# Editing a minibinder against a cyanobacterial ATP-binding protein

The target, an ATP-binding protein from Cyanophyceae: MWLMYVVDVKDFEELKKLKTSIQFPSELKALENALGWFDQFKPSYVRQKVWLQCQLALAEGFTNAVRHAHKDLPEEVSIDVEVTLFPQRLELRIWDQGPPFDLEQRLIDLKQEMNPQSGGGRGIAILHKIADHLSYTRTDDNRNCLLIVKCYQELGKRDLKTFCKENVKESRLPIVRPME

The starting binder: SVEERIAEMIEELRRAARDENREAVEEAFLGLLFVLIDLADEEGISDEKIRKLFEKFLRAYLKVIAENDRQ

The two are predicted to dock like this:
Amino acid sequence: MWLMYVVDVKDFEELKKLKTSIQFPSELKALENALGWFDQFKPSYVRQKVWLQCQLALAEGFTNAVRHAHKDLPEEVSIDVEVTLFPQRLELRIWDQGPPFDLEQRLIDLKQEMNPQSGGGRGIAILHKIADHLSYTRTDDNRNCLLIVKCYQELGKRDLKTFCKENVKESRLPIVRPME
Amino acid sequence: SVEERIAEMIEELRRAARDENREAVEEAFLGLLFVLIDLADEEGISDEKIRKLFEKFLRAYLKVIAENDRQ
Repeated sequence: MWLMYVVDVKDFEELKKLKTSIQFPSELKALENALGWFDQFKPSYVRQKVWLQCQLALAEGFTNAVRHAHKDLPEEVSIDVEVTLFPQRLELRIWDQGPPFDLEQRLIDLKQEMNPQSGGGRGIAILHKIADHLSYTRTDDNRNCLLIVKCYQELGKRDLKTFCKENVKESRLPIVRPME
Repeated sequence: SVEERIAEMIEELRRAARDENREAVEEAFLGLLFVLIDLADEEGISDEKIRKLFEKFLRAYLKVIAENDRQ
């Protein structure tokens, strides 16, 4: 099974984890291939609701890269997608080559809009609703990395605060609650 | 109720399609995807049926997004 291909040696008690990535062309038609690739990695212990949420998050994150981040870029630009499965959570990373973008400010602006789902704001709002942690960080290689974290068990607000404290020093963008 | 949510989304989809409002069709399919996600925890509904319907609506959603980009 694909769980046997994960290599992580930092902690002897840590379960083996899957970490895999693939590159796609910046086209919406490639998204079906990305979803098919992603679906191969579903662990049997992850509830279907959680996995469907992750599939939708991939679709929205990929769509944002194609439609918005790469809007004015050549077709040769690519999108990297990385999945990392931990025993209790999934981390989905989507790299784009677009200009820098302030996700926190956009989420604040969306809270003030009467129709935050219309136009370019819907995908961000959907991701914020689905993800237990969401960040969009400029990386040293002049790319943006969208990080979507989804815990397999539902977390209360207190549990999410604890999770965020553990990751705050590594994140450039704060976690904002869903508009809905 | 879930049935009320489904009925509302189906009627919204029918109205949007009748009016040829592609953005509204997109929103209706997205609403149906969220309903299926919520139903995935419910007893009495097959995981296989939910997965197949989700795949069907997700493909429709993606097709609508692609068509809207051509506009």

All structures and binding outcomes here were computed, with no experiments behind them.

## p.Asp38Ala + p.Asp47Glu + p.Phe54Tyr + p.Tyr61Pro

These edits seemed to hurt predicted binding badly, leaving no reliable model of the complex. In the parent, the starting binder, Asp47 had hydrogen-bonded through backbone to target Gln48, Phe54 had rested on target Leu52, and Tyr61 had hydrogen-bonded to target Glu60. Proline removed that hydroxyl and may have disrupted helix 3.

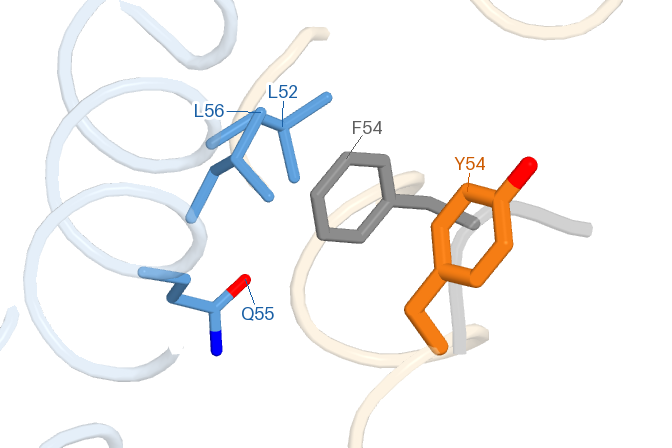
The p.Phe54Tyr edit overlaid on the parent's pose near target Leu52, Gln55 and Leu56, with old side chains gray, new ones orange and target residues blue. These views use one predicted model apiece and draw its polar contacts as dashes; the description keeps to bonds found in a majority of the models.

## p.Asp41Glu + p.Arg51Gln + p.Leu58Tyr + p.Ala66Leu

This variant was predicted to bind far worse and could not be placed with confidence. Binder Asp41 had formed salt bridges with target Arg47 and Lys49, while Leu58 had met target Leu35. Larger side chains at 41, 58 and 66 may have crowded the fit.

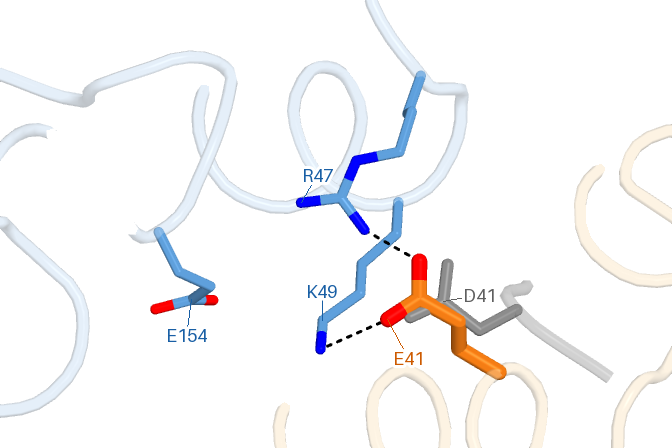
The p.Asp41Glu edit near target Arg47, Lys49 and Glu154.

## p.Glu27Trp + p.Asp47Thr + p.Ile50Tyr

With these changes, the modelled outcome was a steep decline, again without a dependable pose. Tryptophan could not replace binder Glu27's salt bridge with target Arg122. The other edits altered helix 3 beside target Gln48, so the cause stayed uncertain.

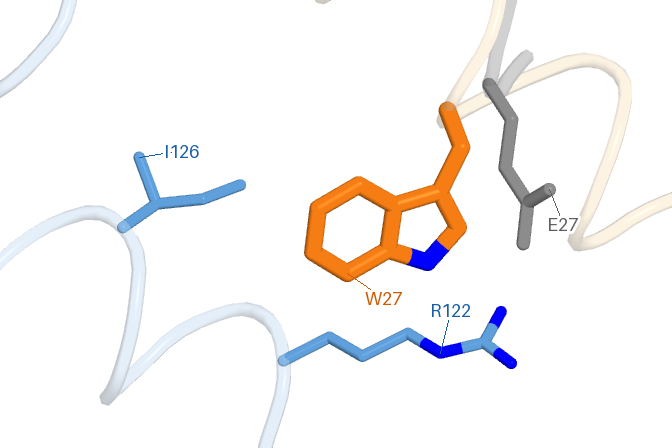
The p.Glu27Trp edit near target Arg122 and Ile126.

## p.Gly31Glu + p.Phe34Tyr

After these edits, the binder showed a large gain in predicted affinity and became the parent. On helix 2, Gly31 had made no steady contact, whereas Glu31 lay against target Arg122. Tyr34 kept phenylalanine's contacts with target Leu56, Ile126 and Lys129 and added Ile130. An acid suits a nearby arginine, and replacing glycine may have steadied the helix, but neither edit was tested alone.

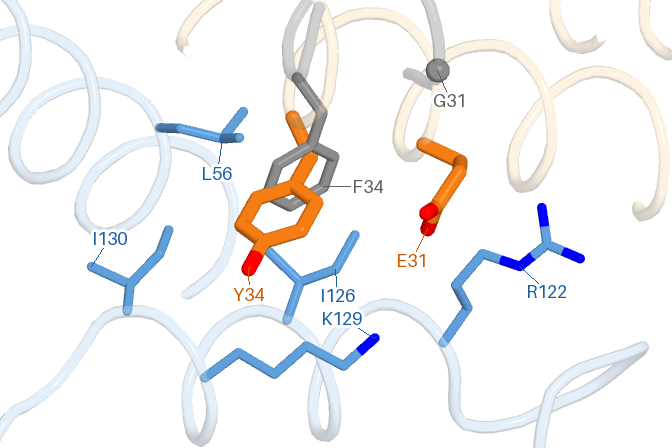
The p.Gly31Glu and p.Phe34Tyr edits near target Leu56, Arg122, Ile126, Lys129 and Ile130.

## p.Leu30Lys + p.Glu31Ala + p.Ile65Met

This binder was computed to bind much more weakly than the parent, and its pose shifted. Binder Lys30 formed a salt bridge with target Glu60, but gave up leucine's contact with Ile126 and sat near the like-charged Arg67. Ala31 lost target Arg122, while Met65 traded target Leu28 and Thr63 for Lys29. Losing those helix 2 contacts may have outweighed the new bridge.

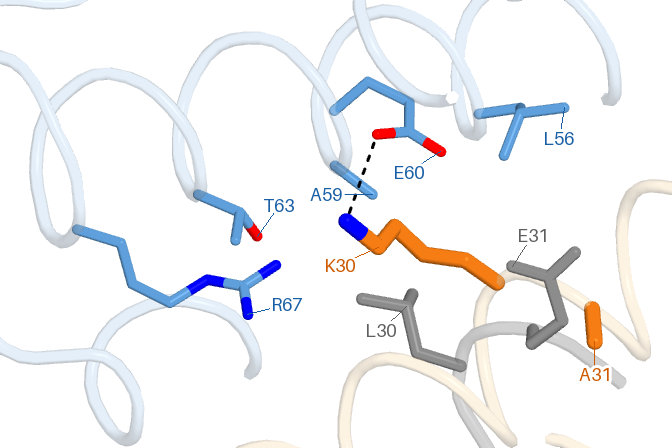
The p.Leu30Lys and p.Glu31Ala edits near target Leu56, Ala59, Glu60, Thr63 and Arg67, with the parent overlaid on the new pose.

## p.Glu26Thr + p.Leu62Lys + p.Ile65Met + p.Asn68Leu

Once the binder took on these edits, its predicted engagement was enhanced, and all four were carried forward. The pose shifted. Binder Thr26 settled against target Leu28, and Glu27 took over Glu26's salt bridge with target Arg67. On helix 3, Lys62 left target Leu31 but stayed against Glu32, a complementary charge. Met65 spanned target Leu28 and Lys29, and Leu68 made no steady contact. Met65 had also appeared in the previous variant, so it was no guarantee of a gain.

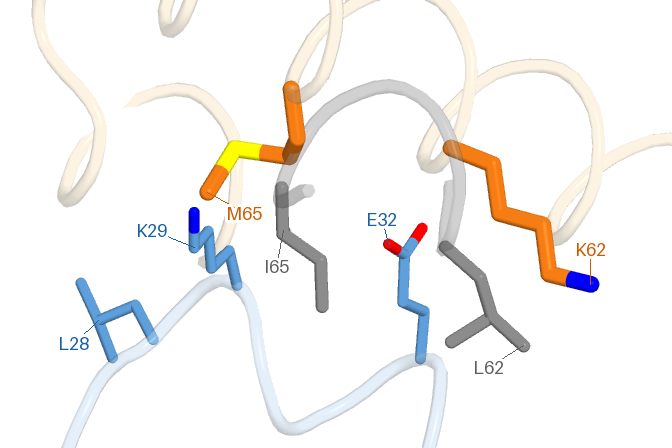
The p.Leu62Lys and p.Ile65Met edits near target Leu28, Lys29 and Glu32, with the previous parent overlaid on the new pose.

## p.Glu23Val + p.Leu30Lys + p.Asp69Glu

These edits seemed to make little difference to predicted binding, and the parent stayed. Binder Lys30 kept leucine's contact with target Ala59, adding a salt bridge to Glu60 and a hydrogen bond to Thr63. Val23 touched target Leu28 and Arg67, and Glu69 preserved the bridge to target Lys29. Lysine was thus tolerable at 30 here, perhaps because its new bonds only repaid the cost of shedding water.

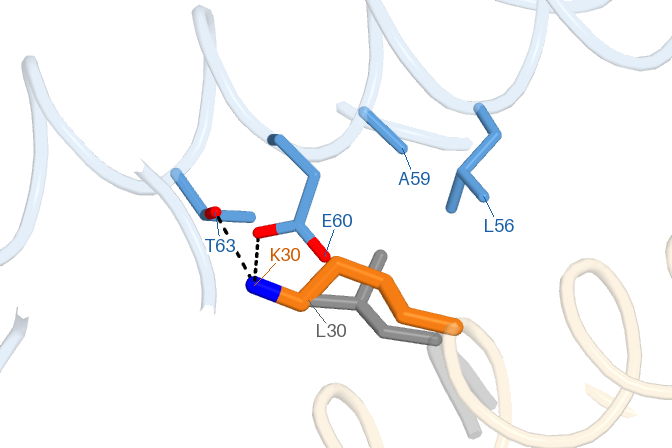
The p.Leu30Lys edit near target Leu56, Ala59, Glu60 and Thr63.

## p.Leu33Tyr + p.Tyr34Phe + p.Ile50Leu

This variant was predicted to bind worse. Binder Tyr33 reached beyond target Leu56 to Leu52 and Gln55, but Phe34 lost Leu56 and Leu50 lost target Lys49. The bulkier ring at 33 may have displaced its neighbours from this largely hydrophobic patch.

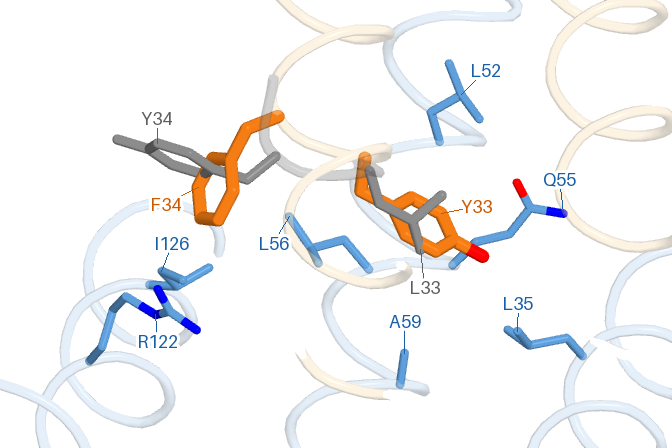
The p.Leu33Tyr and p.Tyr34Phe edits near target Leu52, Gln55, Leu56 and Ile126.

## p.Met9Leu + p.Asp69Glu

The computed outcome of this pair was a sharp decline. Binder Leu9, on helix 1, only grazed target Arg122, and Glu69 lost the salt bridge to target Lys29. Binder Arg5 also neared Arg122, and Tyr61 lost its hydrogen bond to target Leu28's backbone. Since Glu69 had been tolerated earlier, Leu9 or the combination may have disturbed the helix bundle.

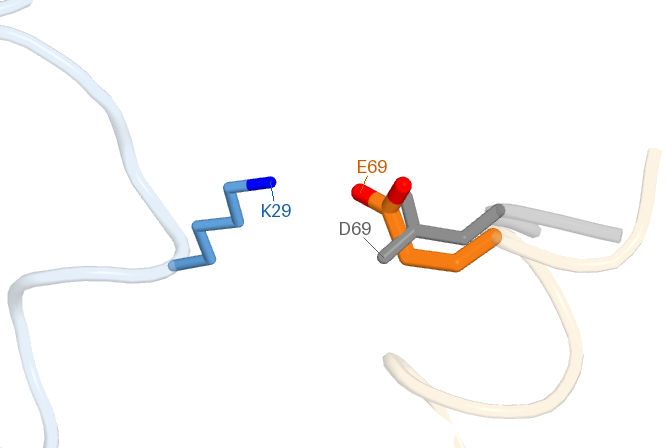
The p.Asp69Glu edit near target Lys29, with the parent overlaid on the new pose.

## p.Leu36His + p.Asp41Lys + p.Phe54Asn + p.Tyr61Trp

After these edits, predicted affinity fell far below the parent's, and no trustworthy pose emerged. Binder Lys41 put a positive charge where aspartate had paired with target Lys49. Polar residues replaced Leu36 and Phe54, which had rested on target Leu52 and Gln55, and Trp61 lacked tyrosine's hydroxyl. Any of these could have contributed.

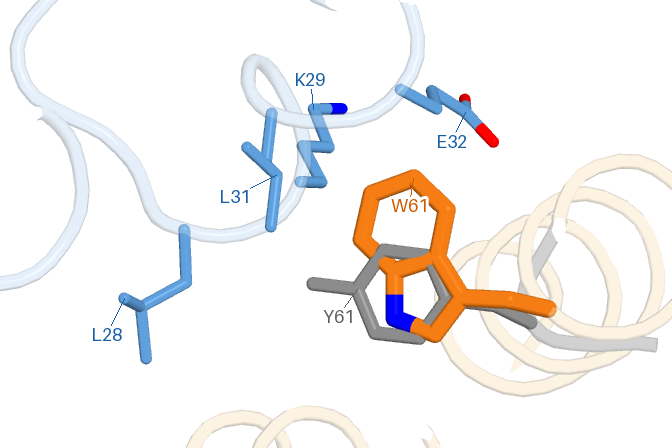
The p.Tyr61Trp edit overlaid on the parent's pose near target Leu28, Lys29, Leu31 and Glu32.

## p.Phe29Met + p.Leu36Ser + p.Asp47Thr + p.Met65Gln

This binder was modelled as binding more weakly than the parent. Binder Met29 still met target Leu31 and Leu35, and Ser36 still met Leu52. However, Thr47 lost the salt bridge to target Arg47 and the hydrogen bond to Gln48's backbone, while Gln65 left target Leu28. The loosening at both ends of helix 3 may explain the drop.

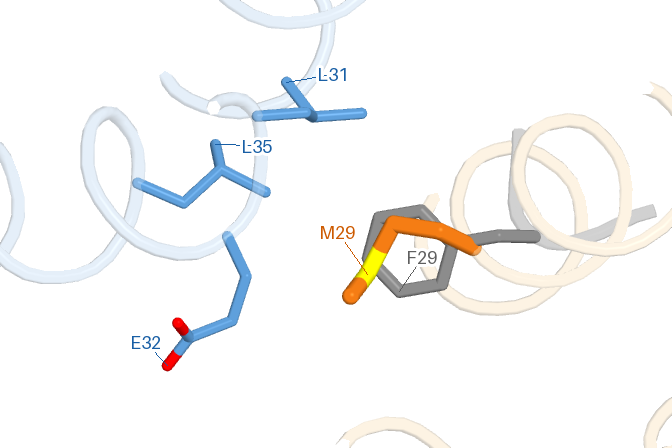
The p.Phe29Met edit near target Leu31, Glu32 and Leu35.

## p.Arg22Ile + p.Glu27Gln + p.Tyr34Ser

With these edits, engagement was expected to be roughly preserved, and the parent stayed. Binder Gln27 lost the salt bridge to target Arg67, and Ser34 gave up tyrosine's packing against target Leu56 and Ile126. Ile22 sat more firmly on target Leu28 than arginine had, which may have compensated. Alternatively, positions 27 and 34 mattered less in this pose than their contacts suggested.

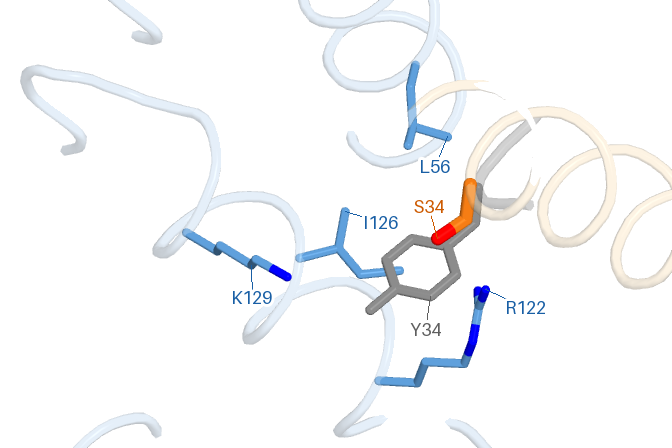
The p.Tyr34Ser edit near target Leu56, Arg122, Ile126 and Lys129.

## p.Phe29Met + p.Asp41Gln

This pair seemed to hurt predicted binding severely, and the pose moved. Neutral Gln41 lost the binder's salt bridge to target Lys49, while Met29 left target Leu31 and only brushed Leu35. Methionine had held both contacts in an earlier variant, so the missing charge may have unseated the binder, though no variant isolated it.

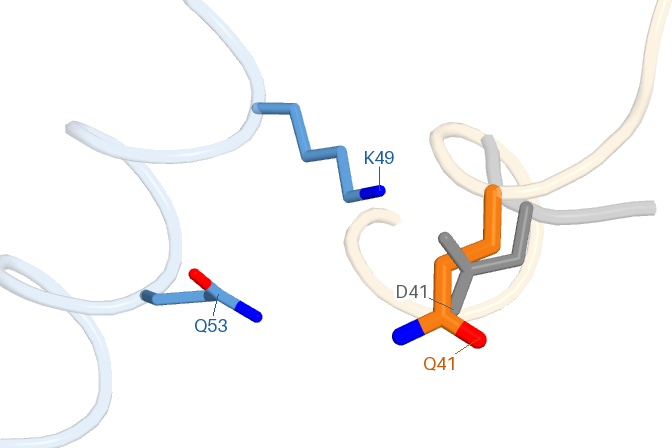
The p.Asp41Gln edit near target Lys49 and Gln53.

## p.Glu23Arg + p.Thr26Ser + p.Phe29Val + p.Arg51Asp

This variant was predicted to bind much worse. Binder Arg23 left target Leu28 and put a positive charge near Arg67, and the smaller Val29 scarcely reached target Leu31 and Leu35. Ser26 kept its contact with Leu28. Asp51 hydrogen-bonded to target Gln48, but binder Asp47 and Ile50 lost interactions there. Repulsion and thinner packing were plausible causes.

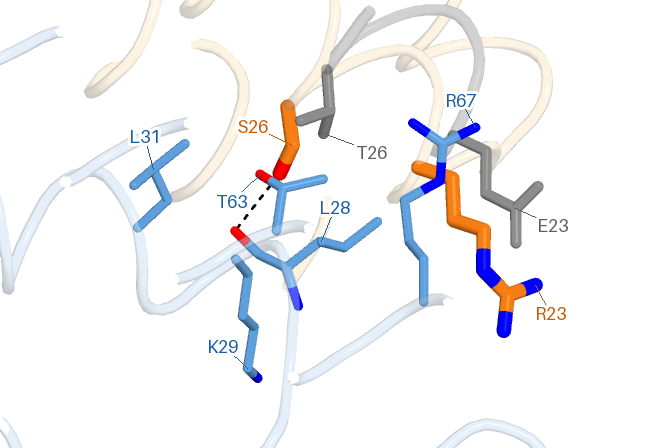
The p.Glu23Arg and p.Thr26Ser edits near target Leu28, Lys29, Leu31, Thr63 and Arg67.

## p.Ile45Leu + p.Arg51Lys + p.Leu53Tyr

The predicted outcome of these changes was an improvement, and all three were kept. Binder Lys51 lay against target Gln48, as arginine had. Neither loop position 45 nor helix 3 position 53 touched the target steadily, before or after. Elsewhere, binder Glu23 and Asp41 gained packing against target Arg67 and Lys49. The edited residues' contacts did not explain the gain, which may have been indirect.

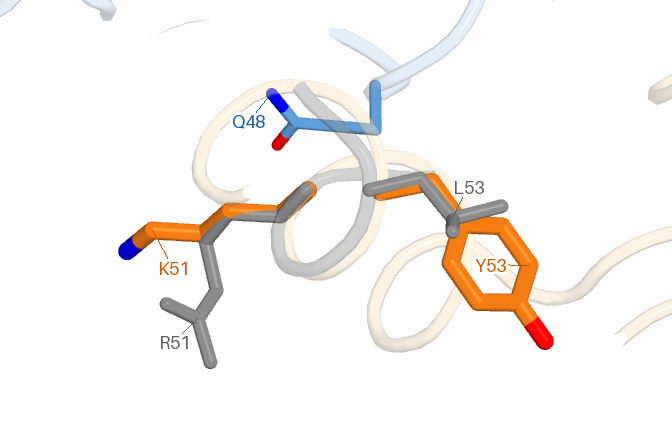
The p.Arg51Lys and p.Leu53Tyr edits, with target Gln48 shown.

## The final design

That last variant was the best overall, with a confidently modelled interface and predicted binding far better than at the start.

Its sequence: SVEERIAEMIEELRRAARDENREAVTEAFLELLYVLIDLADEEGLSDEKIKKYFEKFLRAYKKVMAELDRQ

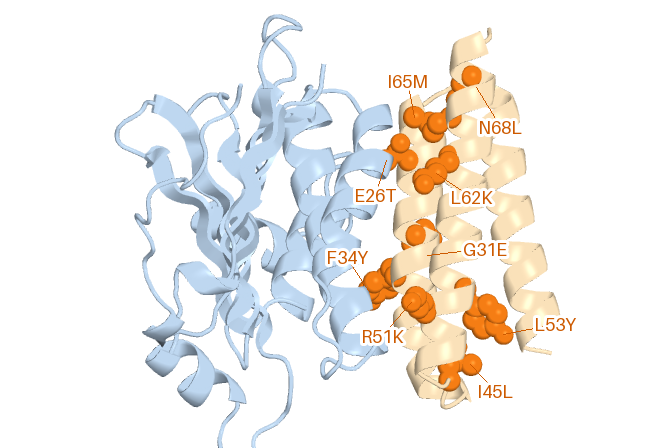
The final complex, with the target pale blue, the binder pale orange and side chains that differ from the start as orange spheres.

## What this target wants from a binder

The predictions favored helices 2 and 3 laid over the target's exposed leucines. Binder Phe29 covered target Leu31 and Leu35, while Leu33, Leu36, Ile37 and Ile50 covered Leu52 and Leu56. Thr26 and Met65 flanked target Leu28, and Tyr61 hydrogen-bonded to its backbone.

Around that hydrophobic core, they favored acids facing the target's positive charges: binder Asp41 with Lys49, Asp47 with Arg47, Glu31 with Arg122, Glu23 and Glu27 with Arg67, and Asp69 with Lys29. Binder positions 23, 27, 30 and 34 showed some tolerance, although Tyr34 had arrived with the large gain.

Every variant that replaced binder Phe29, Asp41, Asp47 or Tyr61 was predicted to bind worse, always alongside other edits. The predictions also argued, with the same caveat, against proline in helix 3, positive charges facing target Lys49 or Arg67, and polar replacements for the residues covering the target's leucines at binder positions 36 and 65.